A tryptophan stands just ahead of the active-site cysteines of this target, thioredoxin from Clostridium, a small protein that exchanges disulfide bonds. Its broad, mostly nonpolar ring gives a binder a surface to cover. Around it lie a nonpolar loop and a helix with positively charged side chains.

Target sequence: MAITELNNDNFKSKVESQEVVLIEFYADWCNVCKQLIEVLEVVAKENSKVKFYKINTEENKALSREYRVLSLPTFLVFKNGEMVEKINGFKPKQEIEQLLEKYI

The binder is an antibody Fv, a heavy and a light variable domain. Its starting sequence: VH: EVQLQESGTELVKPGASVKISCKASGYSFSDDLIHWVKQRPEQGLEWIGYIIPFDGKTKYNEKFKVKATLTADQSSSTAYMQLNSLTSEDSAVYFCKRLAYDGIAMDYWGQGTTLTVSS VL: DIELTQSPSSLSASLGGKVTITCKASQDIEYDLGWYQHKPGKGPRLLIHYADFLAPGIPSRFRGSGSGRDYSFSISNLEGGDIATYYCLQRTPPQTFGGGTKLEIK

Predicted complex (target, then binder):
């Protein structure tokens, strides 16, 4: 299941209109980011209660700065439009699933 | 400890080519970009381009696109810059640098390679 | 190409004082500006990224600010170790540096 791309124009509406959202910040040169996307694609297939997105930091610099995305990968979790998690670095599937259980 | 060790001082003749090396240690070489920067007193610092070590893709400053060729060898954790058709304008100090995870504060620079192109 | 106009080209200041350096971009660079310190015989060191985020291990007497095309960098409580050349850098390829500012402390 491919993870949908967001940008400055649609970020807020997607985050605010859905109960639980997970967003990965990435760059095209970031190999570890690609590995995390693959993990998130698996989690997304198995979890219909969370919506998964990705944001390219080089194409969305102001948004990336707003959330202090200072390392890659970084993923954010939003509950009802409010950021509830900011995680730096790669996480395996089980850790992501355990993290998300707190908000489902 | 992250280190970037460049090749040492190079003295070459006009018209020749040179290949400058940048050996990385202390991190996974394929995880981050390697950038190259040229330093001359009158021009300050000029960005040459970068290479993505895990797939060999490059991006060049158009000013250097014909002059420079960037490559990387993952097995030796070494990035290379070849400079072609050397002239006196290529005499400079050349730095490689590693940009750690989206350019945060852990910039790691090589010590610089002094290239002198002499008649 | 995005030009960075850095001012002044040189500064002289006293220990314990404060200096300010500016960097003006030829177009909006969306905060993507870094400030670097460069001393002879060493590679440059990143001080500030994203216009105002202090790099790890850099003391808070180094500060950045700005948005759009107009950016500033300051050093307070100047120390002898601050003698260096300072550069701004924007990261949209082709990446470009400002012309540099040589800082001397008397």
């Amino acid at each position: 299941m491919a993870i949908t791309e967001l940008n400055n124009d649609n970020f807020k509406s997607k985050v605010e209109s859905q109960e639980v959202v997970l967003i990965e910040f990435y760059a095209d040169w970031c190999n570890v980011c690609k590995q995390l996307i693959e993990v998130l694609e698996v989690v997304a297939k198995e979890n219909s209660k969370v919506k998964f997105y990705k944001i390219n930091t080089e194409e969305n610099k102001a948004l990336s700065r707003e959330y202090r995305v200072l390392s890659l990968p970084t993923f954010l979790v939003f509950k009802n439009g409010e950021m509830v998690e900011k995680i730096n670095g790669f996480k395996p599937k089980q850790e992501i699933e355990q993290l998300l259980e707190k908000y489902i | 400890e992250v280190q970037l060790q460049e090749s040492g001082t190079e003295l070459v003749k006009p018209g020749a080519s040179v290949k400058i090396s940048c050996k990385a240690s202390g991190y996974s070489f394929s995880d981050d970009l390697i950038h190259w920067v040229k330093q001359r007193p009158e021009q300050g610092l000029e960005w040459i381009g970068y290479i993505i070590p895990f797939d060999g893709k490059t991006k060049y400053n158009e000013k250097f696109k014909v002059k420079a060729t960037l490559t990387a060898d993952q097995s030796s954790s070494t990035a290379y810059m070849q400079l072609n058709s050397l002239t006196s304008e290529d005499s400079a100090v050349y730095f490689c640098k590693r940009l750690a995870y989206d350019g945060i504060a852990m910039d790691y620079w090589g010590q610089g390679t002094t290239l002198t192109v002499s008649s | 190409d995005i030009e960075l106009t850095q001012s002044p080209s040189s500064l002289s200041a006293s220990l314990g004082g404060k200096v300010t350096i500016t960097c003006k971009a030829s177009q909006d660079i969306e905060y993507d500006l870094g400030w670097y310190q460069h001393k002879p015989g060493k590679g440059p060191r990143l001080l500030i990224h994203y216009a105002d985020f202090l790099a790890p291990g850099i003391p808070s007497r180094f500060r950045g600010s700005g948005s759009g095309r107009d950016y500033s960098f300051s050093i307070s409580n100047l120390e002898g170790g601050d003698i260096a050349t300072y550069y701004c850098l924007q990261r949209t390829p082709p990446q470009t540096f400002g012309g540099g500012t040589k800082l001397e402390i008397k």

Every structure and every effect on binding described here is a computed estimate, a reasonable guess from a prediction model and not a laboratory result.

Binder residues carry the prefix H: (heavy chain) or L: (light chain), and residues without a prefix belong to the target. Numbers simply count along each chain. In the starting model, H:Leu33 and H:Ile52 cover Trp29, while H:Ile104 sits on Leu70 and Ser71. The light chain faces the helix: L:Asp32 pairs with Lys61, L:Asp52 pairs with Arg65, and L:Tyr50 and L:Phe53 lie over Arg65 and Leu70. Each trial starts from the reference, the best design so far.

### Trial 1: H:Phe54→Tyr

This swap is in CDR-H2, at the heavy-chain edge of the site. H:Phe54 rests against the target's Asn31. Tyrosine keeps the ring and adds a hydroxyl.

Binding call for H:Phe54→Tyr: predicted unchanged relative to the reference, which stays as it is.

H:Tyr54 still lies on Asn31 and gains a hydrogen bond to Lys34. That extra bond probably adds little because Lys34 is also well served by water.

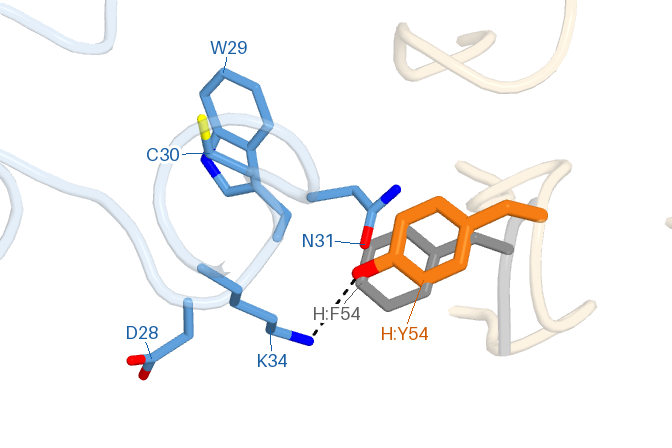
H:Phe54→Tyr, with the old side chain in gray, the new one in orange and target residues Asp28, Trp29, Cys30, Asn31 and Lys34 in blue. Here and below, any dashes link polar atoms that lie close in one sampled model; the description keeps to bonds found in a majority of the models.

### Trial 2: H:Tyr101→Arg, L:Asp32→Thr, L:Tyr50→Arg, L:Phe53→Ile

Four swaps come together. H:Tyr101, in CDR-H3, has only light contact with Trp29, Val32, Ser71 and Leu72. L:Asp32 forms a salt bridge with Lys61. L:Tyr50 packs against Arg65 and Leu70, and its backbone hydrogen-bonds to Arg65. L:Phe53 covers Arg65, Arg68 and Leu70.

With all four in place, the complex is predicted to be far less stable, so the reference is kept.

The model finds no reliable placement, so there are no new contacts to read. One likely contributor is charge: two arginines arrive and an aspartate leaves, facing a target surface that is already positive. The trial cannot say which swap matters most.

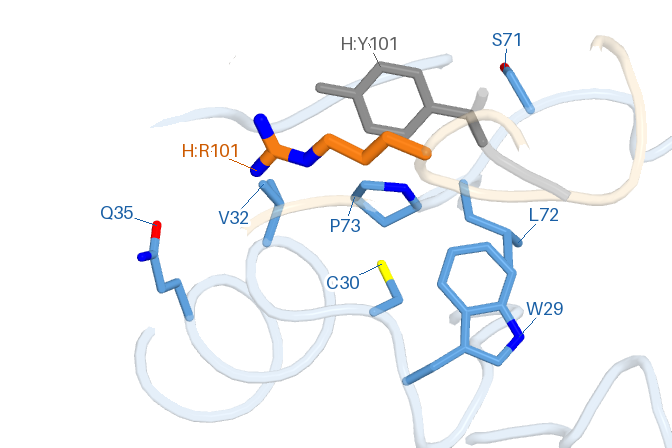
H:Tyr101→Arg, the variant laid onto the earlier design's pose, near target residues Trp29, Cys30, Val32, Gln35, Ser71, Leu72 and Pro73.

### Trial 3: L:Tyr31→Phe

L:Tyr31, in CDR-L1, lays its ring against the target's Arg65. Phenylalanine is the same ring without the hydroxyl.

Swapped into the reference, L:Tyr31→Phe is not expected to alter binding to the target, and the reference does not change.

L:Phe31 still packs on Arg65. The ring probably does the work here, with the hydroxyl contributing little.

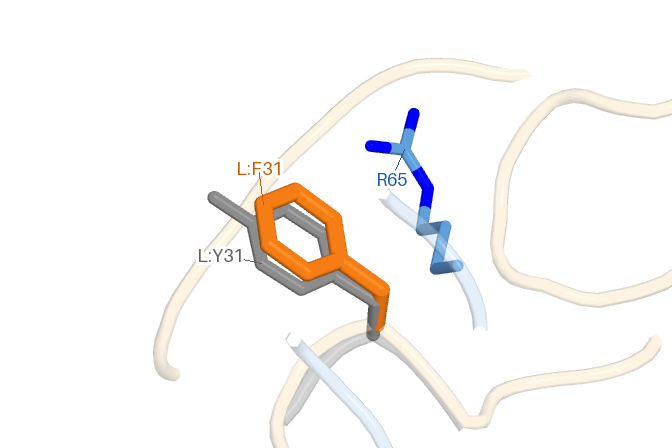
L:Tyr31→Phe beside target residue Arg65.

### Trial 4: L:Arg91→Trp

L:Arg91 is in CDR-L3 and only grazes the target's Lys61. The swap replaces a flexible, charged chain with a large, rigid aromatic one.

For this variant, predicted affinity falls a long way below the reference, which stays in place.

No dependable pose emerges. The slight contact that is lost does not explain so large a drop, and the cause remains open.

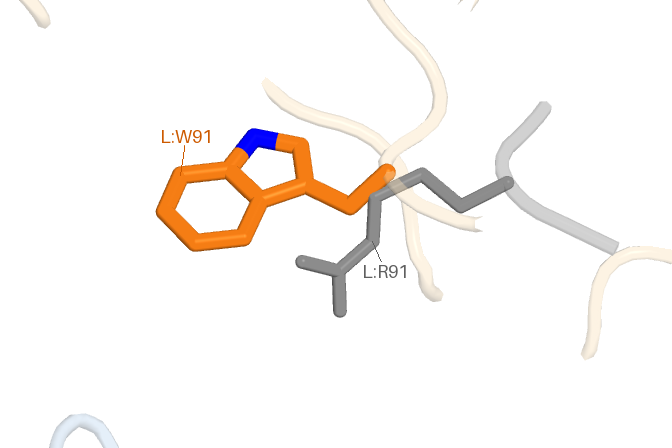
L:Arg91→Trp, with no target residue close enough to be drawn.

### Trial 5: H:Phe54→Leu, H:Ile104→Val, L:Tyr50→Val, L:Phe53→Leu

All four swaps put a smaller aliphatic side chain at a contact position. H:Phe54 touches Asn31, and H:Ile104 packs on Leu70 and Ser71. L:Tyr50 and L:Phe53 together cover Arg65 and Leu70, with L:Phe53 also reaching Arg68.

In the combined variant, the binder's hold on the target is predicted to be far weaker. The reference stands.

The model settles on no trustworthy arrangement. A reasonable inference is that too much contact surface goes at once, since three aromatic rings disappear. The share of each swap is unknown.

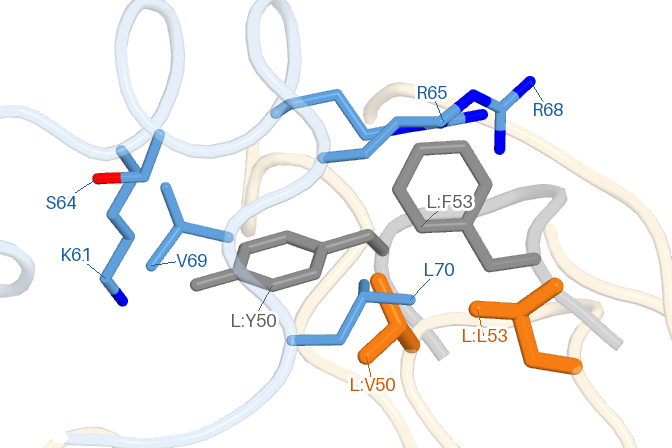
L:Tyr50→Val and L:Phe53→Leu near target residues Lys61, Ser64, Arg65, Arg68, Val69 and Leu70.

### Trial 6: H:Phe54→His

This trial returns to CDR-H2, where H:Phe54 lies against Asn31. Histidine is smaller and more polar, but still a flat aromatic ring.

Binding call for H:Phe54→His: predicted unchanged relative to the reference, which is carried on as before.

H:His54 keeps the contact with Asn31. This polar neighbor probably accepts either kind of ring.

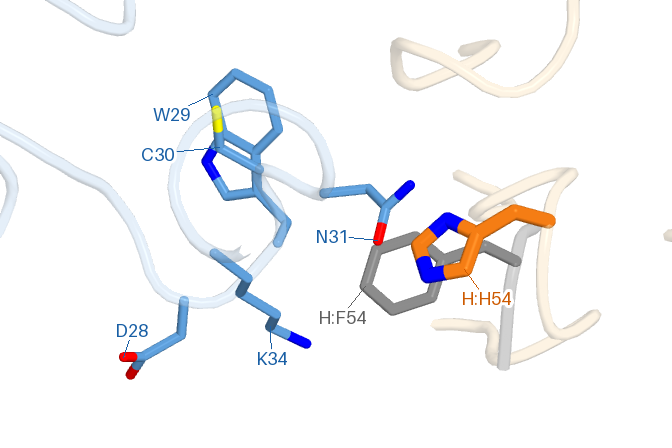
H:Phe54→His near target residues Asp28, Trp29, Cys30, Asn31 and Lys34.

### Trial 7: L:Tyr31→Trp

L:Tyr31 again, the CDR-L1 ring on Arg65. Tryptophan offers a larger aromatic surface.

Assuming the binder acquires L:Tyr31→Trp, the complex is predicted to be as stable as before, and the reference is retained.

L:Trp31 covers Arg65 and now Ala62 too. The added contact is with a very small side chain, which may be why it brings no visible gain.

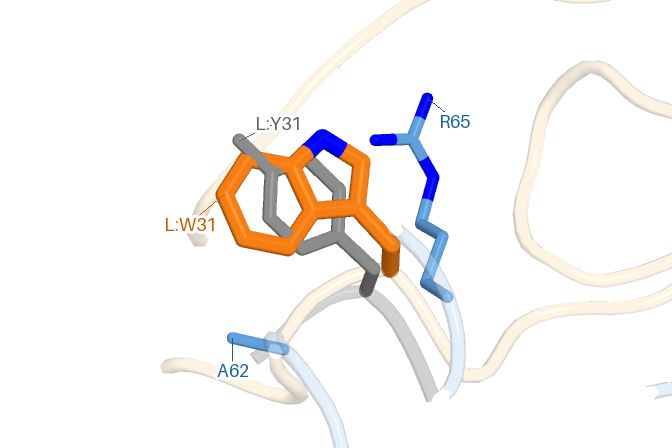
L:Tyr31→Trp near target residues Ala62 and Arg65.

### Trial 8: H:Asp31→Pro, H:Ile104→Phe, L:Tyr31→His, L:Asp52→Arg

H:Asp31, in CDR-H1, has no lasting contact with the target. H:Ile104 packs on Leu70 and Ser71, L:Tyr31 on Arg65, and L:Asp52, in CDR-L2, forms a salt bridge with Arg65.

Swapped in together, these changes are predicted to impair binding severely. The reference is untouched.

Again the pose cannot be trusted. L:Asp52→Arg sets positive against positive at Arg65, a plausible source of trouble, though the other three swaps may share the blame.

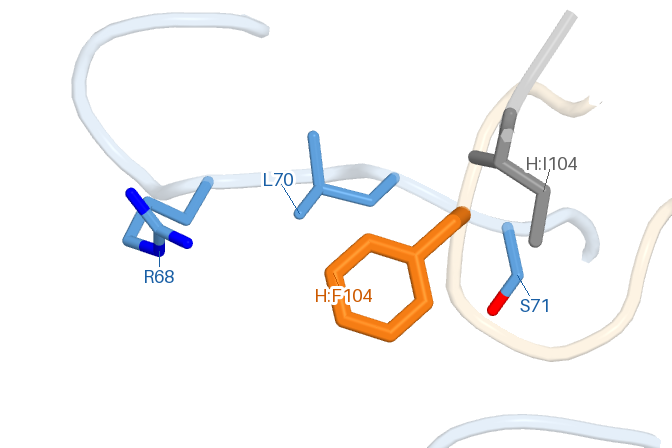
H:Ile104→Phe, the variant laid onto the earlier design's pose, near target residues Arg68, Leu70 and Ser71.

### Trial 9: L:Asp52→Ser

Here L:Asp52 changes alone. Its salt bridge with the target's Arg65 is at stake, because serine is small and polar but uncharged.

For the L:Asp52→Ser variant, predicted affinity drops far below the reference, which remains the design to build on.

No confident placement is found. Serine cannot replace the negative charge facing Arg65, and that loss is the likeliest reason.

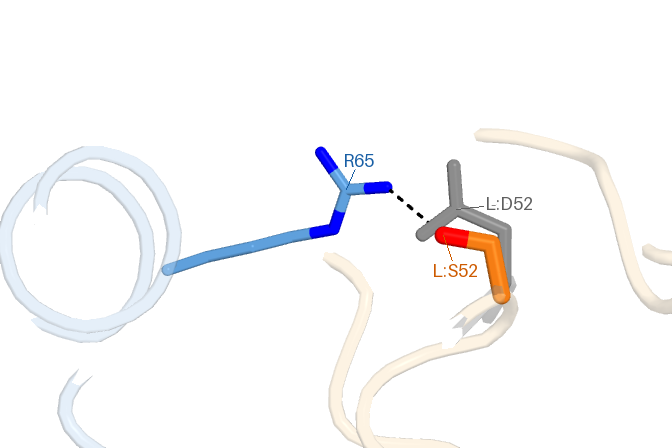
L:Asp52→Ser beside target residue Arg65.

### Trial 10: L:Glu30→Tyr

L:Glu30, in CDR-L1, lightly touches Lys61 and Ala62 on the target helix. Tyrosine exchanges its negative charge for a ring.

In the L:Glu30→Tyr variant, the binder's hold on the target is predicted to be weaker, and the reference is kept.

L:Tyr30 does pack on Lys61, so contact is not what is missing. More likely, the ring does not make up for a negative charge beside a lysine.

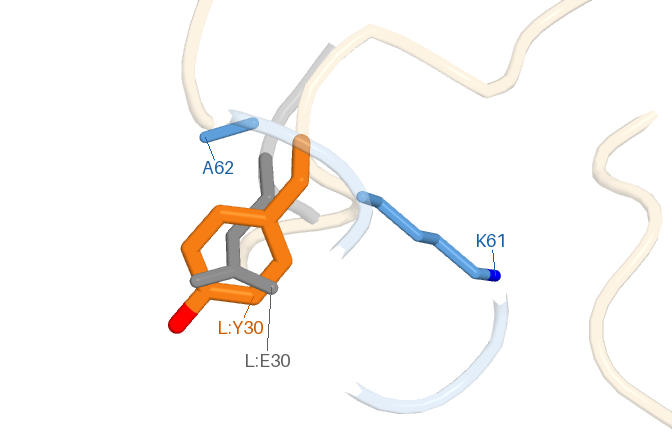
L:Glu30→Tyr near target residues Lys61 and Ala62.

### Trial 11: H:Phe54→Leu, L:Tyr31→Arg, L:His49→Asn, L:Phe53→Tyr

H:Phe54 lies on Asn31 and L:Tyr31 on Arg65. L:His49, a framework residue, packs on Leu70, and L:Phe53 spans Arg65, Arg68 and Leu70.

Binding call for the four together: predicted much weakened relative to the reference, which is not replaced.

The model gives no usable pose. L:Tyr31→Arg places a positive charge where a ring had covered Arg65, so repulsion is a fair suspicion, but the swaps are not separated.

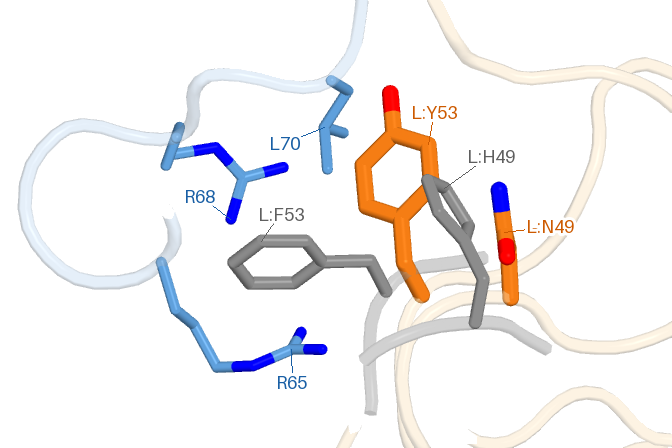
L:Phe53→Tyr and L:His49→Asn near target residues Arg65, Arg68 and Leu70.

### Trial 12: H:Asp102→Thr

H:Asp102 is in CDR-H3 but makes no steady contact with the target. Threonine is uncharged and similar in size.

Assuming the binder acquires H:Asp102→Thr, the complex is predicted to be as stable as before. The reference continues unchanged.

H:Thr102 brushes Leu72 and nothing more. With so little contact before or after, a level result is unsurprising.

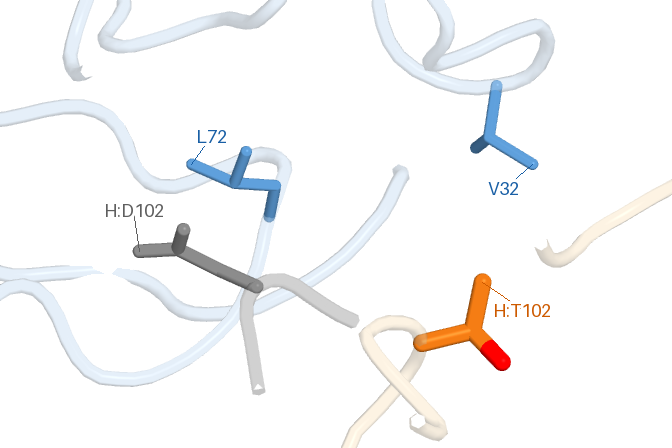
H:Asp102→Thr, the old binder laid onto the new pose, near target residues Val32 and Leu72.

### Trial 13: H:Asp31→Asn

H:Asp31, in CDR-H1, has no steady partner on the target. Asparagine has nearly the same shape but no charge.

Swapped into the reference, H:Asp31→Asn is predicted to boost binding to the target. It is carried forward, and the reference now has H:Asn31.

The new side chain packs on Val32. Losing the charge probably makes it easier to sit against this nonpolar neighbor.

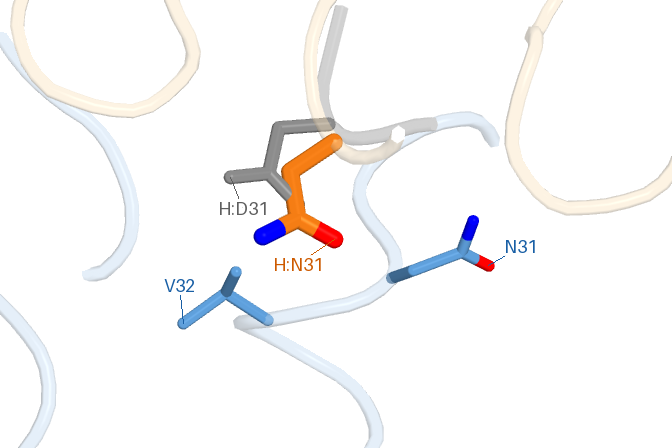
H:Asp31→Asn near target residues Asn31 and Val32.

### Trial 14: H:Tyr101→Ala

In the current reference, H:Tyr101 packs on Trp29 and Val32, and its backbone hydrogen-bonds with the backbone of Leu72. Alanine removes nearly the whole side chain.

For the H:Tyr101→Ala variant, affinity for the target is predicted to rise above the reference. The swap is kept, joining H:Asn31.

H:Ala101 retains the backbone bond and packs on Trp29 and Leu72. H:Ile104 now reaches Trp29 as well, and H:Lys57 no longer sits close to the like-charged Lys34. The smaller side chain may make room for a closer fit around the tryptophan.

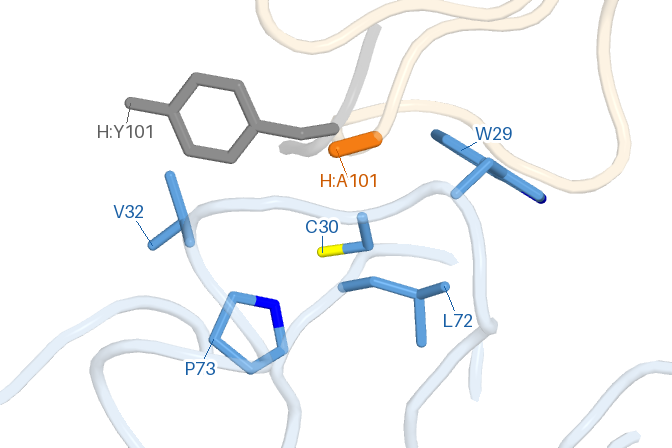
H:Tyr101→Ala near target residues Trp29, Cys30, Val32, Leu72 and Pro73.

### Trial 15: H:Leu33→Gly, H:Leu99→Ala, L:Tyr50→Phe, L:Phe53→Pro

H:Leu33, in CDR-H1, and H:Leu99, in CDR-H3, both pack on Trp29. L:Tyr50 packs on Arg65 and Leu70 and makes its backbone bond to Arg65, while L:Phe53 covers Arg65, Arg68 and Leu70.

In the combined variant, the binder's hold on the target is predicted to be far weaker, and the reference stays with H:Asn31 and H:Ala101.

No reliable pose results. Glycine and alanine leave much less nonpolar surface for Trp29, which may be part of the cause, but the trial does not isolate it.

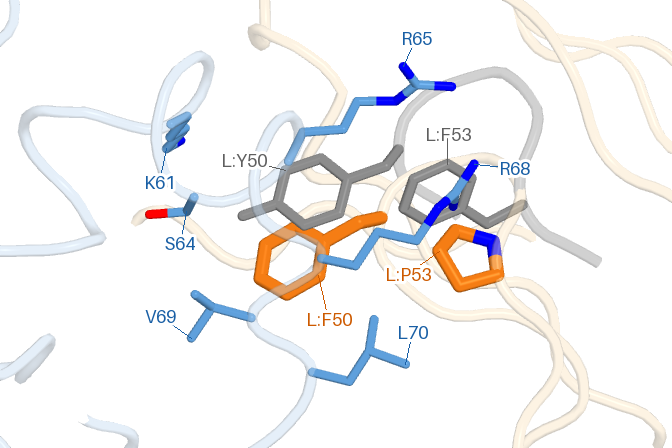
L:Tyr50→Phe and L:Phe53→Pro near target residues Lys61, Ser64, Arg65, Arg68, Val69 and Leu70.

### Trial 16: H:Phe54→Tyr, H:Asp102→Glu, H:Gly103→Asn, H:Ile104→Leu

H:Phe54 touches Asn31. H:Asp102 and H:Gly103 only skim Leu70 and Ser71. H:Ile104 packs on Trp29, Leu70 and Leu72, with a backbone-to-backbone hydrogen bond to Leu70.

Binding call for the four together: predicted improved relative to the reference. All four are carried forward.

H:Leu104 keeps its earlier contacts and adds Ser71, while H:Tyr54 stays on Asn31. H:Glu102 and H:Asn103 still touch only lightly. Elsewhere, H:Asn31 now packs on Cys30 and Val32, and its side chain hydrogen-bonds to the backbone of the target's Asn31. The fuller contact may explain the gain, but no single swap can claim it.

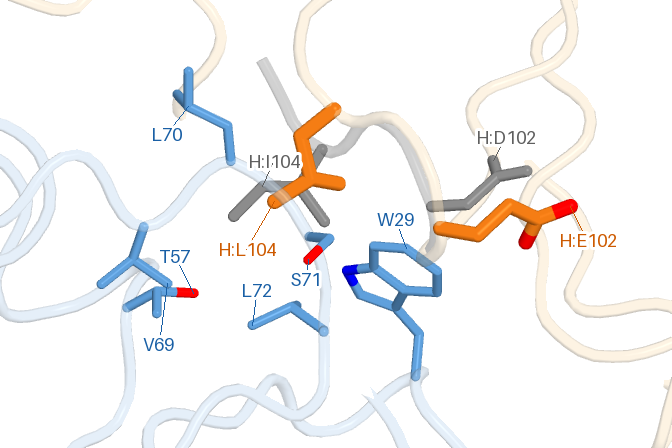
H:Ile104→Leu and H:Asp102→Glu near target residues Trp29, Thr57, Val69, Leu70, Ser71 and Leu72.

### Trial 17: H:Asp32→Glu, H:Leu33→Tyr, L:Asp32→Asn, L:Asp52→Glu

H:Asp32 grazes Trp29, and H:Leu33 packs on it. L:Asp32 holds Lys61 through a salt bridge, and L:Asp52 holds Arg65 the same way.

Assuming the binder acquires all four, the complex is predicted to be far less stable. The reference is left as it was.

The pose is again unreliable. L:Asp32→Asn gives up the charge that pairs with Lys61, a probable weakness, though the other swaps could matter as much.

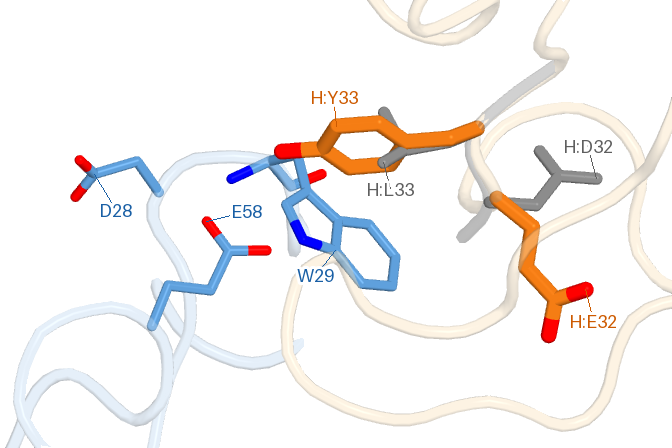
H:Leu33→Tyr and H:Asp32→Glu, the variant laid onto the earlier design's pose, near target residues Asp28, Trp29 and Glu58.

### The final design

The best design is the reference from trial 16. It carries H:Asp31→Asn, H:Phe54→Tyr, H:Tyr101→Ala, H:Asp102→Glu, H:Gly103→Asn and H:Ile104→Leu, and its predicted binding is far better than the starting design's.

Final sequence: VH: EVQLQESGTELVKPGASVKISCKASGYSFSNDLIHWVKQRPEQGLEWIGYIIPYDGKTKYNEKFKVKATLTADQSSSTAYMQLNSLTSEDSAVYFCKRLAAENLAMDYWGQGTTLTVSS VL: DIELTQSPSSLSASLGGKVTITCKASQDIEYDLGWYQHKPGKGPRLLIHYADFLAPGIPSRFRGSGSGRDYSFSISNLEGGDIATYYCLQRTPPQTFGGGTKLEIK

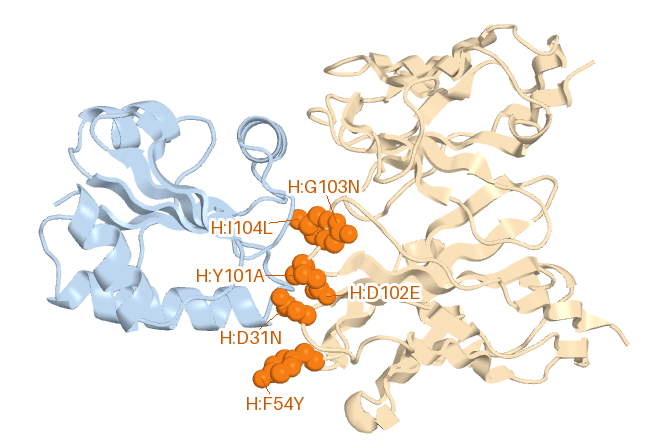
The whole final complex, with the target in pale blue, the binder in pale orange and the side chains that differ from the start as orange spheres.

### What this target wants from a binder

The predictions favor a nonpolar heavy-chain surface around Trp29. H:Leu33, H:Ile52 and H:Leu104 supply it in the final model. Both trials that change H:Leu33 do badly, but always alongside other swaps. At H:104, leucine arrives within a favorable group, while valine and phenylalanine appear only in unfavorable ones.

Close to the tryptophan, small can beat large: alanine at H:101 is favored over tyrosine in a direct test. At H:31, uncharged asparagine is favored over aspartate. H:54 accepts phenylalanine, tyrosine or histidine about equally, and H:102 tolerates threonine.

The helix wants negative charge opposite Lys61 and Arg65. L:Asp52 has the clearest support, since serine alone is predicted to cost a great deal. L:Glu30 is also better kept than replaced by tyrosine. L:Asp32 makes a salt bridge with Lys61, but it has been changed only in groups.

L:31 suits an aromatic ring, whether tyrosine, phenylalanine or tryptophan. L:Tyr50 and L:Phe53 cover Arg65 and Leu70, and every group that alters them fares badly, which is a reason for caution but not proof. L:Arg91 is best not exchanged for tryptophan, even though its contacts do not show why.

Above all, the predictions advise against removing negative charge at L:52, and they give reason to be wary of adding positive charge near the helix or trimming several contact residues at once.